Interviewer: How does an antibody grip a site where a charged strand lies beside a helix that mixes greasy and charged side chains? That is the problem posed by this putative flagellar FlbD family protein from Bacillota.

The target sequence is: MIKLTKFNSQTNKKGEFVLNAEIIETIEETPDTVITLTNGKKFIVEEAMDEIVRRVMKYRRALHQF

The starting antibody Fv is: VH: QVQLVQSGAEVKKPGSSVKVSCKASGGTINSLSISWVRQAPGQGLEWMGWIYAMLGQINYAQKFQGRVIITADESSNTAYMELNSLKSEDTAVYYCAKIQIIYYMINGLVHLQYFSIWGQGTMVTVSS VL: DIVLTQTPLSLPVSLGDQASISCRSSQSLDESDGSRTLHWYLQKPGQSPKLLIYKISNRASGVPDRFSGSGSGTDFTLKISRVEAEDLGVYFCSQSAGSHSVTFGAGTKLELK

Computed backbone of the complex, before any changes:
Amino acid sequence: MIKLTKFNSQTNKKGEFVLNAEIIETIEETPDTVITLTNGKKFIVEEAMDEIVRRVMKYRRALHQF
Amino acid sequence: QVQLVQSGAEVKKPGSSVKVSCKASGGTINSLSISWVRQAPGQGLEWMGWIYAMLGQINYAQKFQGRVIITADESSNTAYMELNSLKSEDTAVYYCAKIQIIYYMINGLVHLQYFSIWGQGTMVTVSS
Amino acid sequence: DIVLTQTPLSLPVSLGDQASISCRSSQSLDESDGSRTLHWYLQKPGQSPKLLIYKISNRASGVPDRFSGSGSGTDFTLKISRVEAEDLGVYFCSQSAGSHSVTFGAGTKLELK
Repeated sequence: MIKLTKFNSQTNKKGEFVLNAEIIETIEETPDTVITLTNGKKFIVEEAMDEIVRRVMKYRRALHQF
Repeated sequence: QVQLVQSGAEVKKPGSSVKVSCKASGGTINSLSISWVRQAPGQGLEWMGWIYAMLGQINYAQKFQGRVIITADESSNTAYMELNSLKSEDTAVYYCAKIQIIYYMINGLVHLQYFSIWGQGTMVTVSS
Repeated sequence: DIVLTQTPLSLPVSLGDQASISCRSSQSLDESDGSRTLHWYLQKPGQSPKLLIYKISNRASGVPDRFSGSGSGTDFTLKISRVEAEDLGVYFCSQSAGSHSVTFGAGTKLELK
């Protein structure tokens, strides 16, 4: 699981949420950072692509460290 | 906003090398996907290669494989393109540009997309 | 390898004319995930190229609405509804294959009659 931030249009404020890193299919900046899940659902997040990749890699290392 | 500022024009002899710099502002060079594109006088655009230092990924166009070296230096916030064994046909304007990408999380693959920000270009003239 | 063919190579116009520029790819760019698509750039005289349209039809920031892009499969079109002097220059289409290849069309020069 990784923590991310999305824009809440009702409050005009950023909202934190937790996402299962295993269901992330793609990340793209257009210029907003868009995460596409394996089921096709999309999120616009505040984090840059490089930070999201770093968090997923940290999560994957934690799963495989013995 | 990210800006890319390139080094000045150069005149080189055949067989020599040139190293063009591309300094970023408004972002860190390692977090930018930087590509190099050239344009011979009166000609179209030609992709040379690409670097994304945060991912440790570098690819070169087949035409330039073995002659081009693309690097990024975090301490100076600058990307570089070095072209070796220069020939007269290498006379061109050389651009660095930020290229947008799709990152595939499952396999770590990158698909290049479009150039969103361009440097001002660096004229390199190769003459005997 | 995908080849992009632009037509015409030179497009003489009068100011106020409608202009239409074609880009044809040697293979279909129809992908369900949008990973293969087509982009347009304008290079004004003495300047760097600038992004004009990305992903077929999306105008880049600051691009006037007189510019529009369309197409699918192998056939793509850039239209200018009323040409202005600042629109003169060379238009390039482009596409990418993975992380190992970016290709450009040869360019279309939009110039005054």

Designer: Every structure and binding effect here is a computed estimate, and none is measured. Numbering runs sequentially along each chain. Antibody residues are marked heavy or light, and unmarked ones belong to the target. In the starting model, CDR-H3 pairs with the strand running from E25 to E29, while CDR-H1 and CDR-H2 meet the helix at D50 and V53.

Interviewer: Heavy G108, in CDR-H3, has no steady target contact. Does heavy G108→L enhance binding?

Designer: No, it reduces predicted binding. The leucine reaches M57 and R60, but heavy L55 loses V53. The loop may need glycine's flexibility.

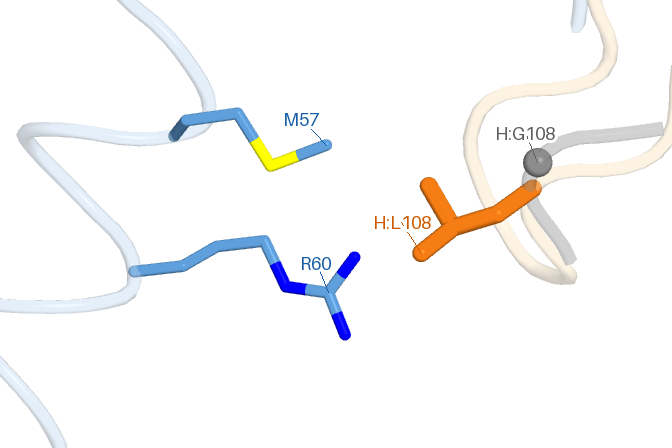
Heavy G108→L near M57 and R60, with the old side chain gray, the new one orange and target residues blue. Throughout, dashed lines are the polar contacts of just the one model drawn; the text follows the consensus of the predictions, so the two can differ.

Interviewer: Heavy I101 rests on M49. Heavy M105 nestles against I24, I27 and V56, and its backbone hydrogen-bonds to E25 and R60. Does heavy I101→N + heavy M105→Q sacrifice binding strength?

Designer: Yes, predicted strength falls sharply, and no reliable pose emerges. Polar amides probably suit these greasy surfaces poorly, though neither mutation can be blamed alone.

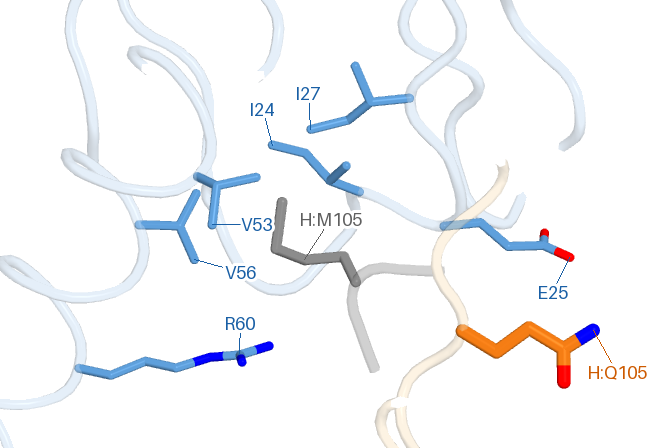
Heavy M105→Q overlaid on the parent pose, with I24, I27 and V56.

Interviewer: Light K55, in CDR-L2, forms a salt bridge with E28. How would binding shift with light K55→E?

Designer: It would likely weaken greatly. The model finds no convincing placement, presumably because attraction to E28 becomes repulsion.

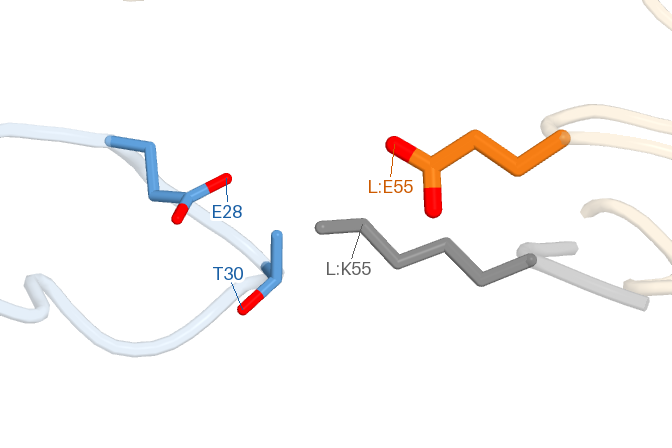
Light K55→E beside E28 and T30.

Interviewer: Heavy Y104 lies against T26. Would heavy Y104→N make the binder worse or better?

Designer: Better, by prediction, so this candidate becomes the parent sequence. Asparagine still touches T26, and heavy I106 now meets E25. A smaller side chain may let the loop settle against the strand.

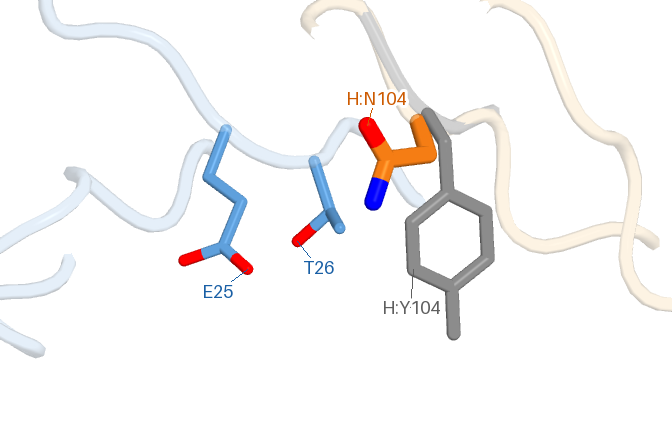
Heavy Y104→N beside E25 and T26.

Interviewer: Heavy M54, in CDR-H2, contacts D50 and V53. What's the likely effect of heavy M54→F?

Designer: Likely a gain, and it carries forward. Phenylalanine keeps those contacts and adds R54, perhaps because a flat ring covers more helix. Heavy S31 loses its packing on D50, but E29 gains a salt bridge from heavy K98, packing from heavy Q100 and a backbone bond from heavy I101.

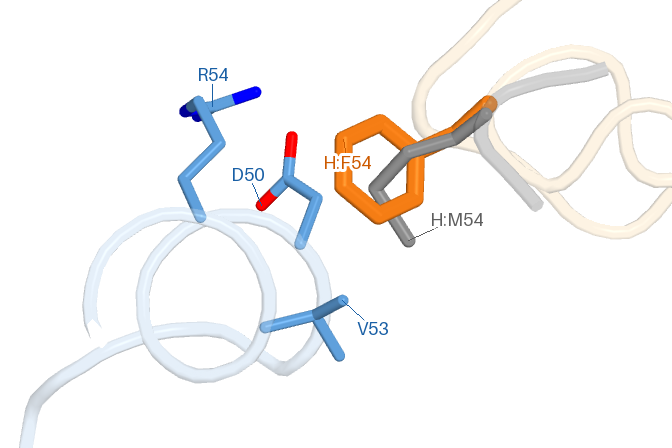
Heavy M54→F against D50, V53 and R54.

Interviewer: Heavy S31, in CDR-H1, hydrogen-bonds to D50. Does heavy S31→N enhance binding?

Designer: No, predicted binding is essentially unaltered, so the parent sequence stays. Asparagine bonds to both D50 and R54, and heavy Q100 to the T30 backbone. Such bonds may merely replace ones to water.

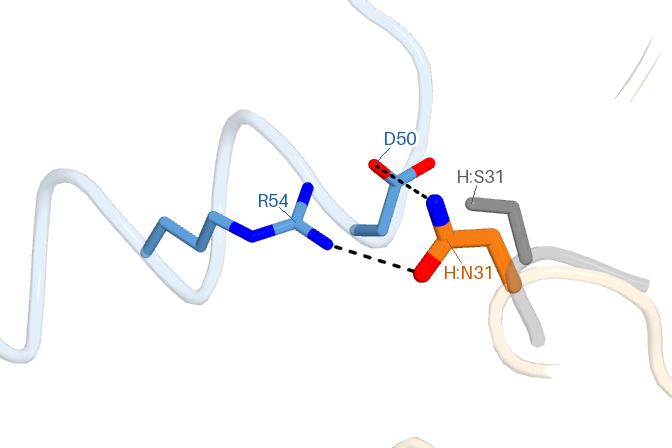
Heavy S31→N beside D50 and R54.

Interviewer: Heavy F54 covers D50, V53 and R54. Does heavy F54→Y sacrifice strength?

Designer: Yes, in the model it does. Tyrosine hydrogen-bonds to the D50 backbone and keeps V53, but loses R54. The bond may not repay the cost of stripping water from the hydroxyl.

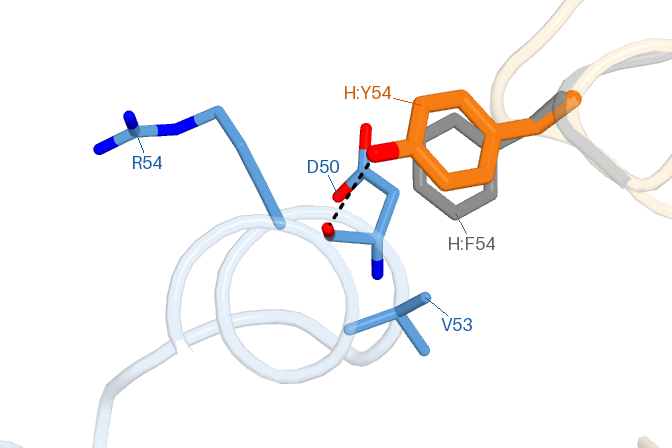
Heavy F54→Y against D50, V53 and R54.

Interviewer: Heavy I102 sits on T26 and E28. How would binding shift with heavy I102→V?

Designer: It would probably not shift, and isoleucine stays. Valine touches the same residues and, being beta-branched too, should suit a strand equally well.

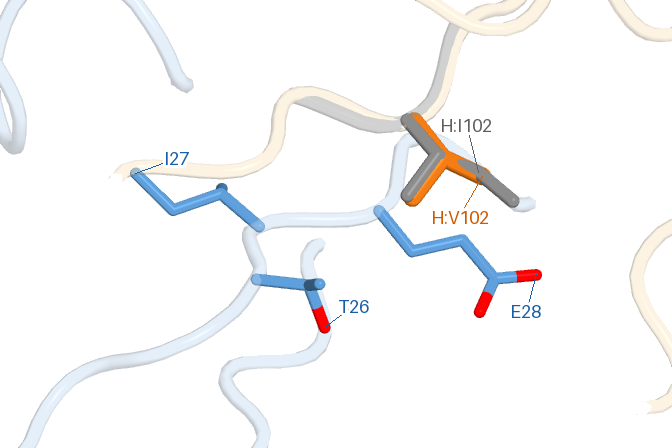
Heavy I102→V over T26, I27 and E28.

Interviewer: Take that isoleucine again, along with light Y54, a framework residue touching P31. Would heavy I102→P + light Y54→H be worse or better?

Designer: Far worse, by prediction, with no dependable pose. Proline could distort the paired strand and histidine could weaken the P31 contact, but their effects can't be separated.

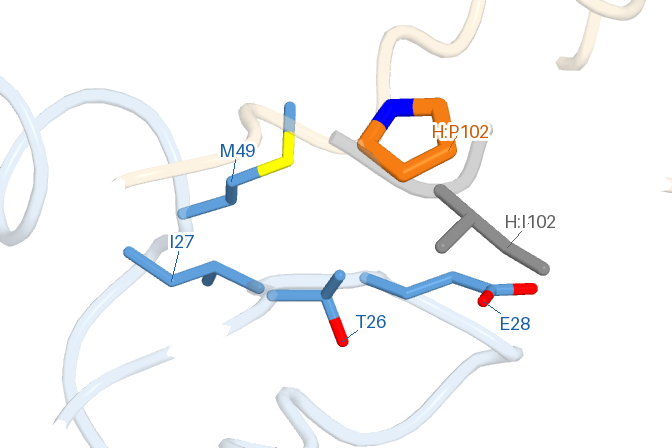
Heavy I102→P near T26, I27, E28 and M49.

Interviewer: Heavy L55 grazes V53. Heavy Y103 pairs its backbone with I27 and leans on M49 and V53. What's the likely effect of heavy L55→A + heavy Y103→L?

Designer: Likely a loss. Alanine makes no lasting contact, and leucine keeps I27 and M49 but misses V53. Heavy M105 picks up V53, yet the smaller pair probably covers the helix less well.

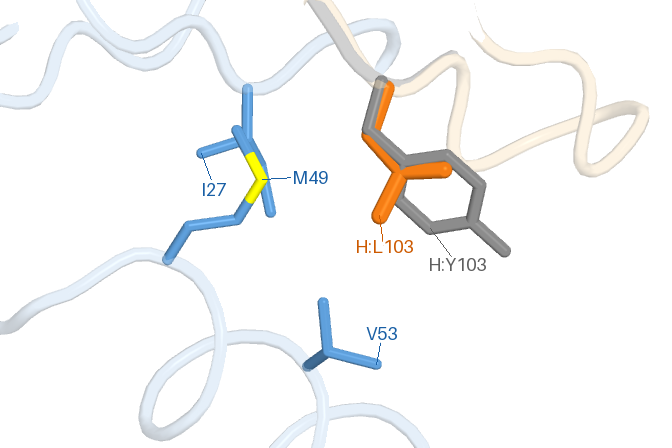
Heavy Y103→L near I27, M49 and V53.

Interviewer: Heavy S31 bonds to D50, while heavy I101 touches M49 and bonds to E29 through its backbone. Does heavy S31→L + heavy I101→T enhance binding?

Designer: No, it reduces modelled binding. Leucine touches D50 but cannot offer serine's hydrogen bond. Threonine adds a bond to E29 but gives up M49, and heavy Q113 loses the E29 backbone. Either chemical mismatch could be responsible.

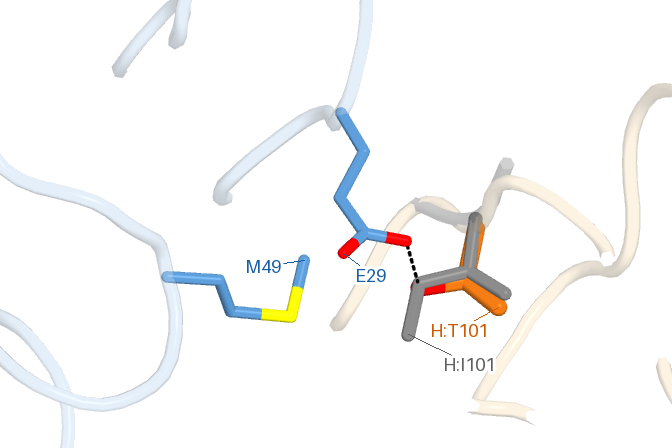
Heavy I101→T beside E29 and M49.

Interviewer: Heavy I106 rests against E25. Does heavy I106→P sacrifice strength?

Designer: No, predicted strength is preserved, though the mutation isn't kept. Proline still touches E25, and heavy M105 gains V53, while heavy K98, Q100 and I101 lose contacts with E29. This spot, just past the paired stretch, may tolerate a rigid backbone.

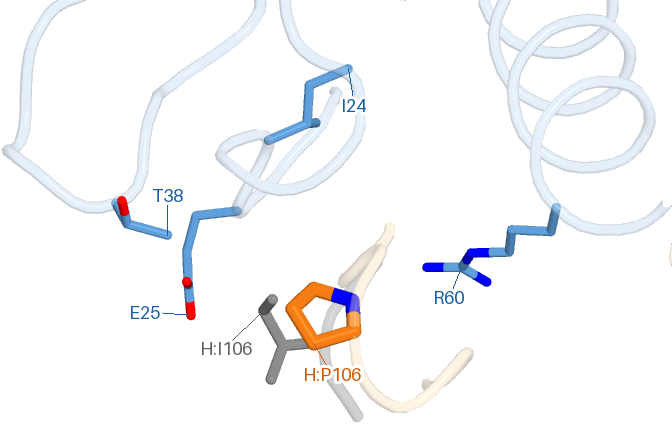
Heavy I106→P near I24, E25, T38 and R60.

Interviewer: Back to heavy I101, between E29 and M49. How would binding shift with heavy I101→W?

Designer: It would likely weaken greatly. Tryptophan keeps the backbone bonds and presses on both residues, and heavy Y52 gains a bond to D50. The contacts don't explain the loss, though so large a ring may strain the fit.

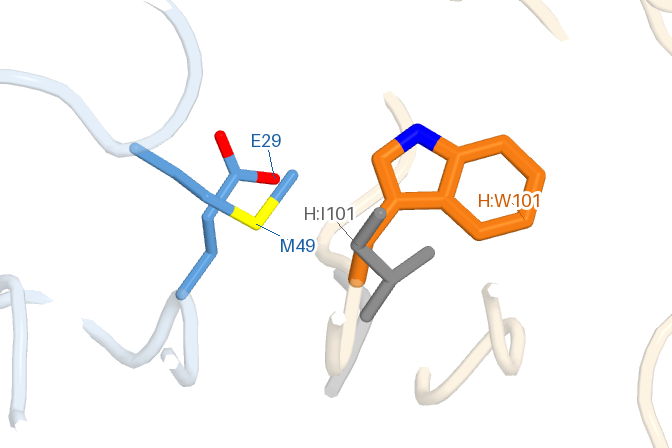
Heavy I101→W beside E29 and M49.

Interviewer: In CDR-H2, heavy Y52 touches M49 and heavy L55 skims V53. Would heavy Y52→R + heavy L55→I be worse or better?

Designer: Neither, by prediction, so the parent sequence stands. Arginine trades M49 for a salt bridge with D50, and isoleucine brushes D50 and V53. Heavy K98, Q100 and I101 lose contacts with E29, which may offset the gain.

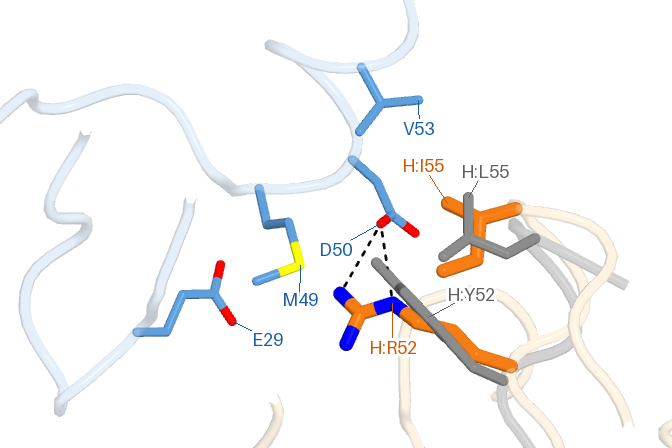
Heavy Y52→R + heavy L55→I near E29, M49, D50 and V53.

Interviewer: Heavy Q113, in CDR-H3, hydrogen-bonds to T30 and the E29 backbone. What's the likely effect of heavy Q113→K?

Designer: Likely a loss. Lysine forms a salt bridge with E28 but drops T30, and heavy Q100 loses its bond to the E29 backbone. With light K55 already serving E28, another positive charge may add little.

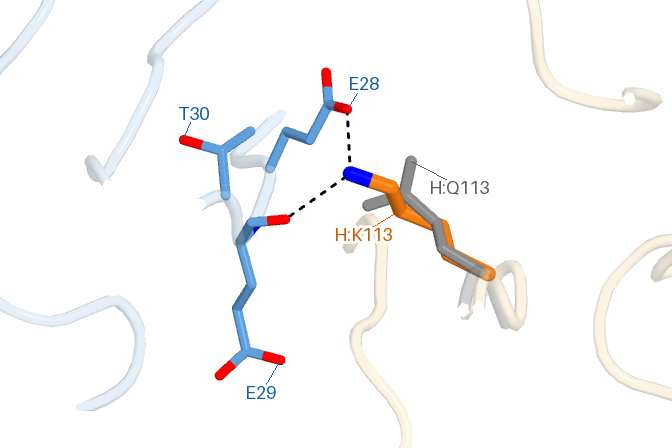
Heavy Q113→K beside E28, E29 and T30.

Interviewer: Heavy I101 still holds E29 and M49. Does heavy I101→V enhance binding?

Designer: No, predicted binding is about the same, and isoleucine remains. Valine keeps those contacts, although heavy M105 loses its bond to R60. A compact, greasy side chain seems sufficient here.

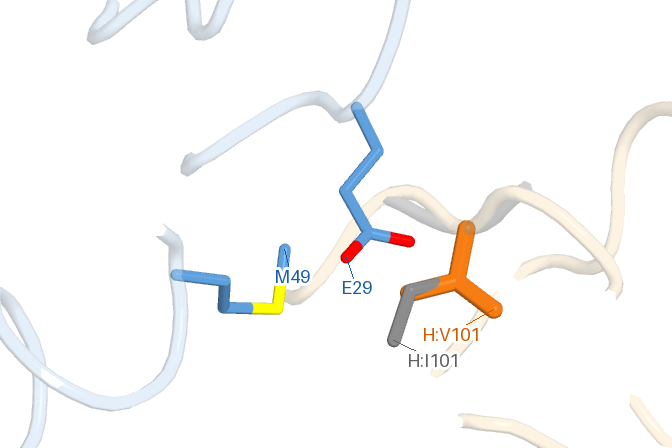
Heavy I101→V beside E29 and M49.

Interviewer: Heavy Y52 contacts M49, while light S35, in CDR-L1, has no steady target partner. Does heavy Y52→I + light S35→Y sacrifice strength?

Designer: No, predicted strength improves, and both are kept. Isoleucine makes no stable contact, and tyrosine just brushes T26. Heavy F54 moves from V53 and R54 to M49, heavy L55 settles on V53, and heavy K98 loses its salt bridge. Repacking against the helix may explain the gain, but neither mutation earns the credit alone.

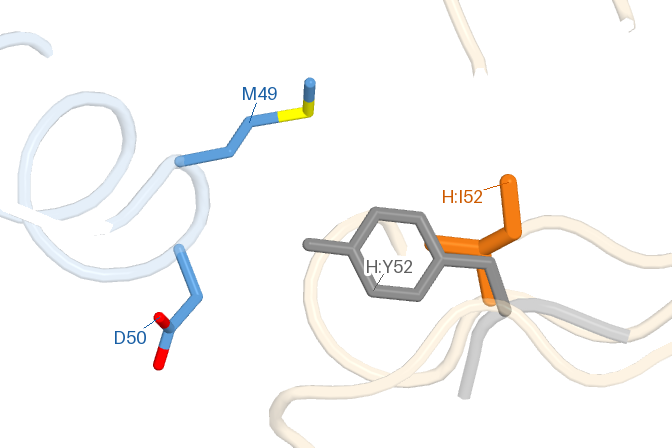
Heavy Y52→I near M49 and D50.

Interviewer: Which design comes out best overall?

Designer: That one, carrying heavy Y52→I + heavy M54→F + heavy Y104→N + light S35→Y. It is predicted to bind far better than the start, with a confidently modelled interface.

Its sequence is: VH: QVQLVQSGAEVKKPGSSVKVSCKASGGTINSLSISWVRQAPGQGLEWMGWIIAFLGQINYAQKFQGRVIITADESSNTAYMELNSLKSEDTAVYYCAKIQIIYNMINGLVHLQYFSIWGQGTMVTVSS VL: DIVLTQTPLSLPVSLGDQASISCRSSQSLDESDGYRTLHWYLQKPGQSPKLLIYKISNRASGVPDRFSGSGSGTDFTLKISRVEAEDLGVYFCSQSAGSHSVTFGAGTKLELK

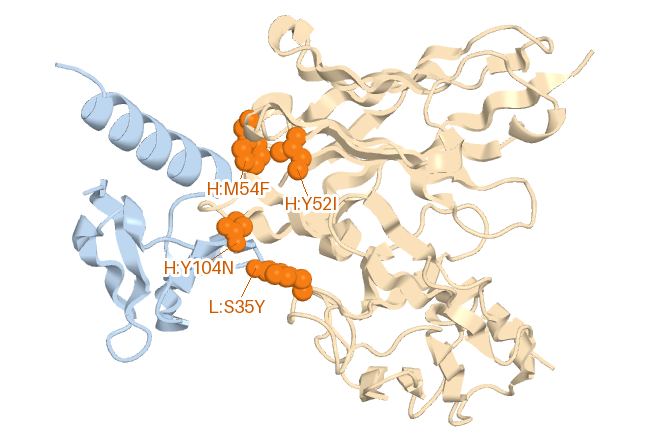
The final complex, with the target pale blue, the binder pale orange and side chains that differ from the start as orange spheres.

Interviewer: What does this target want from a binder?

Designer: The predictions favor a CDR-H3 that pairs with the strand through the backbones of heavy Y103 and M105, with compact isoleucine or valine at heavy 101 and 102, and asparagine over tyrosine at heavy 104. They favor nonpolar cover from heavy M105 on I24, I27 and V56, and from heavy F54, L55 and Y103 on the helix around M49 and V53. Among polar partners, they favor a positive charge at light 55 for E28, a small hydrogen-bond donor at heavy 31 for D50, and glutamine over lysine at heavy 113.

They disfavor an acid facing E28, tryptophan at heavy 101, leucine at heavy 108 and a hydroxyl on the heavy 54 ring. Less certainly, since these come from paired mutations, they warn against proline within the paired strand and polar side chains on the greasy patches. An extra hydrogen bond or salt bridge does not by itself promise better predicted binding.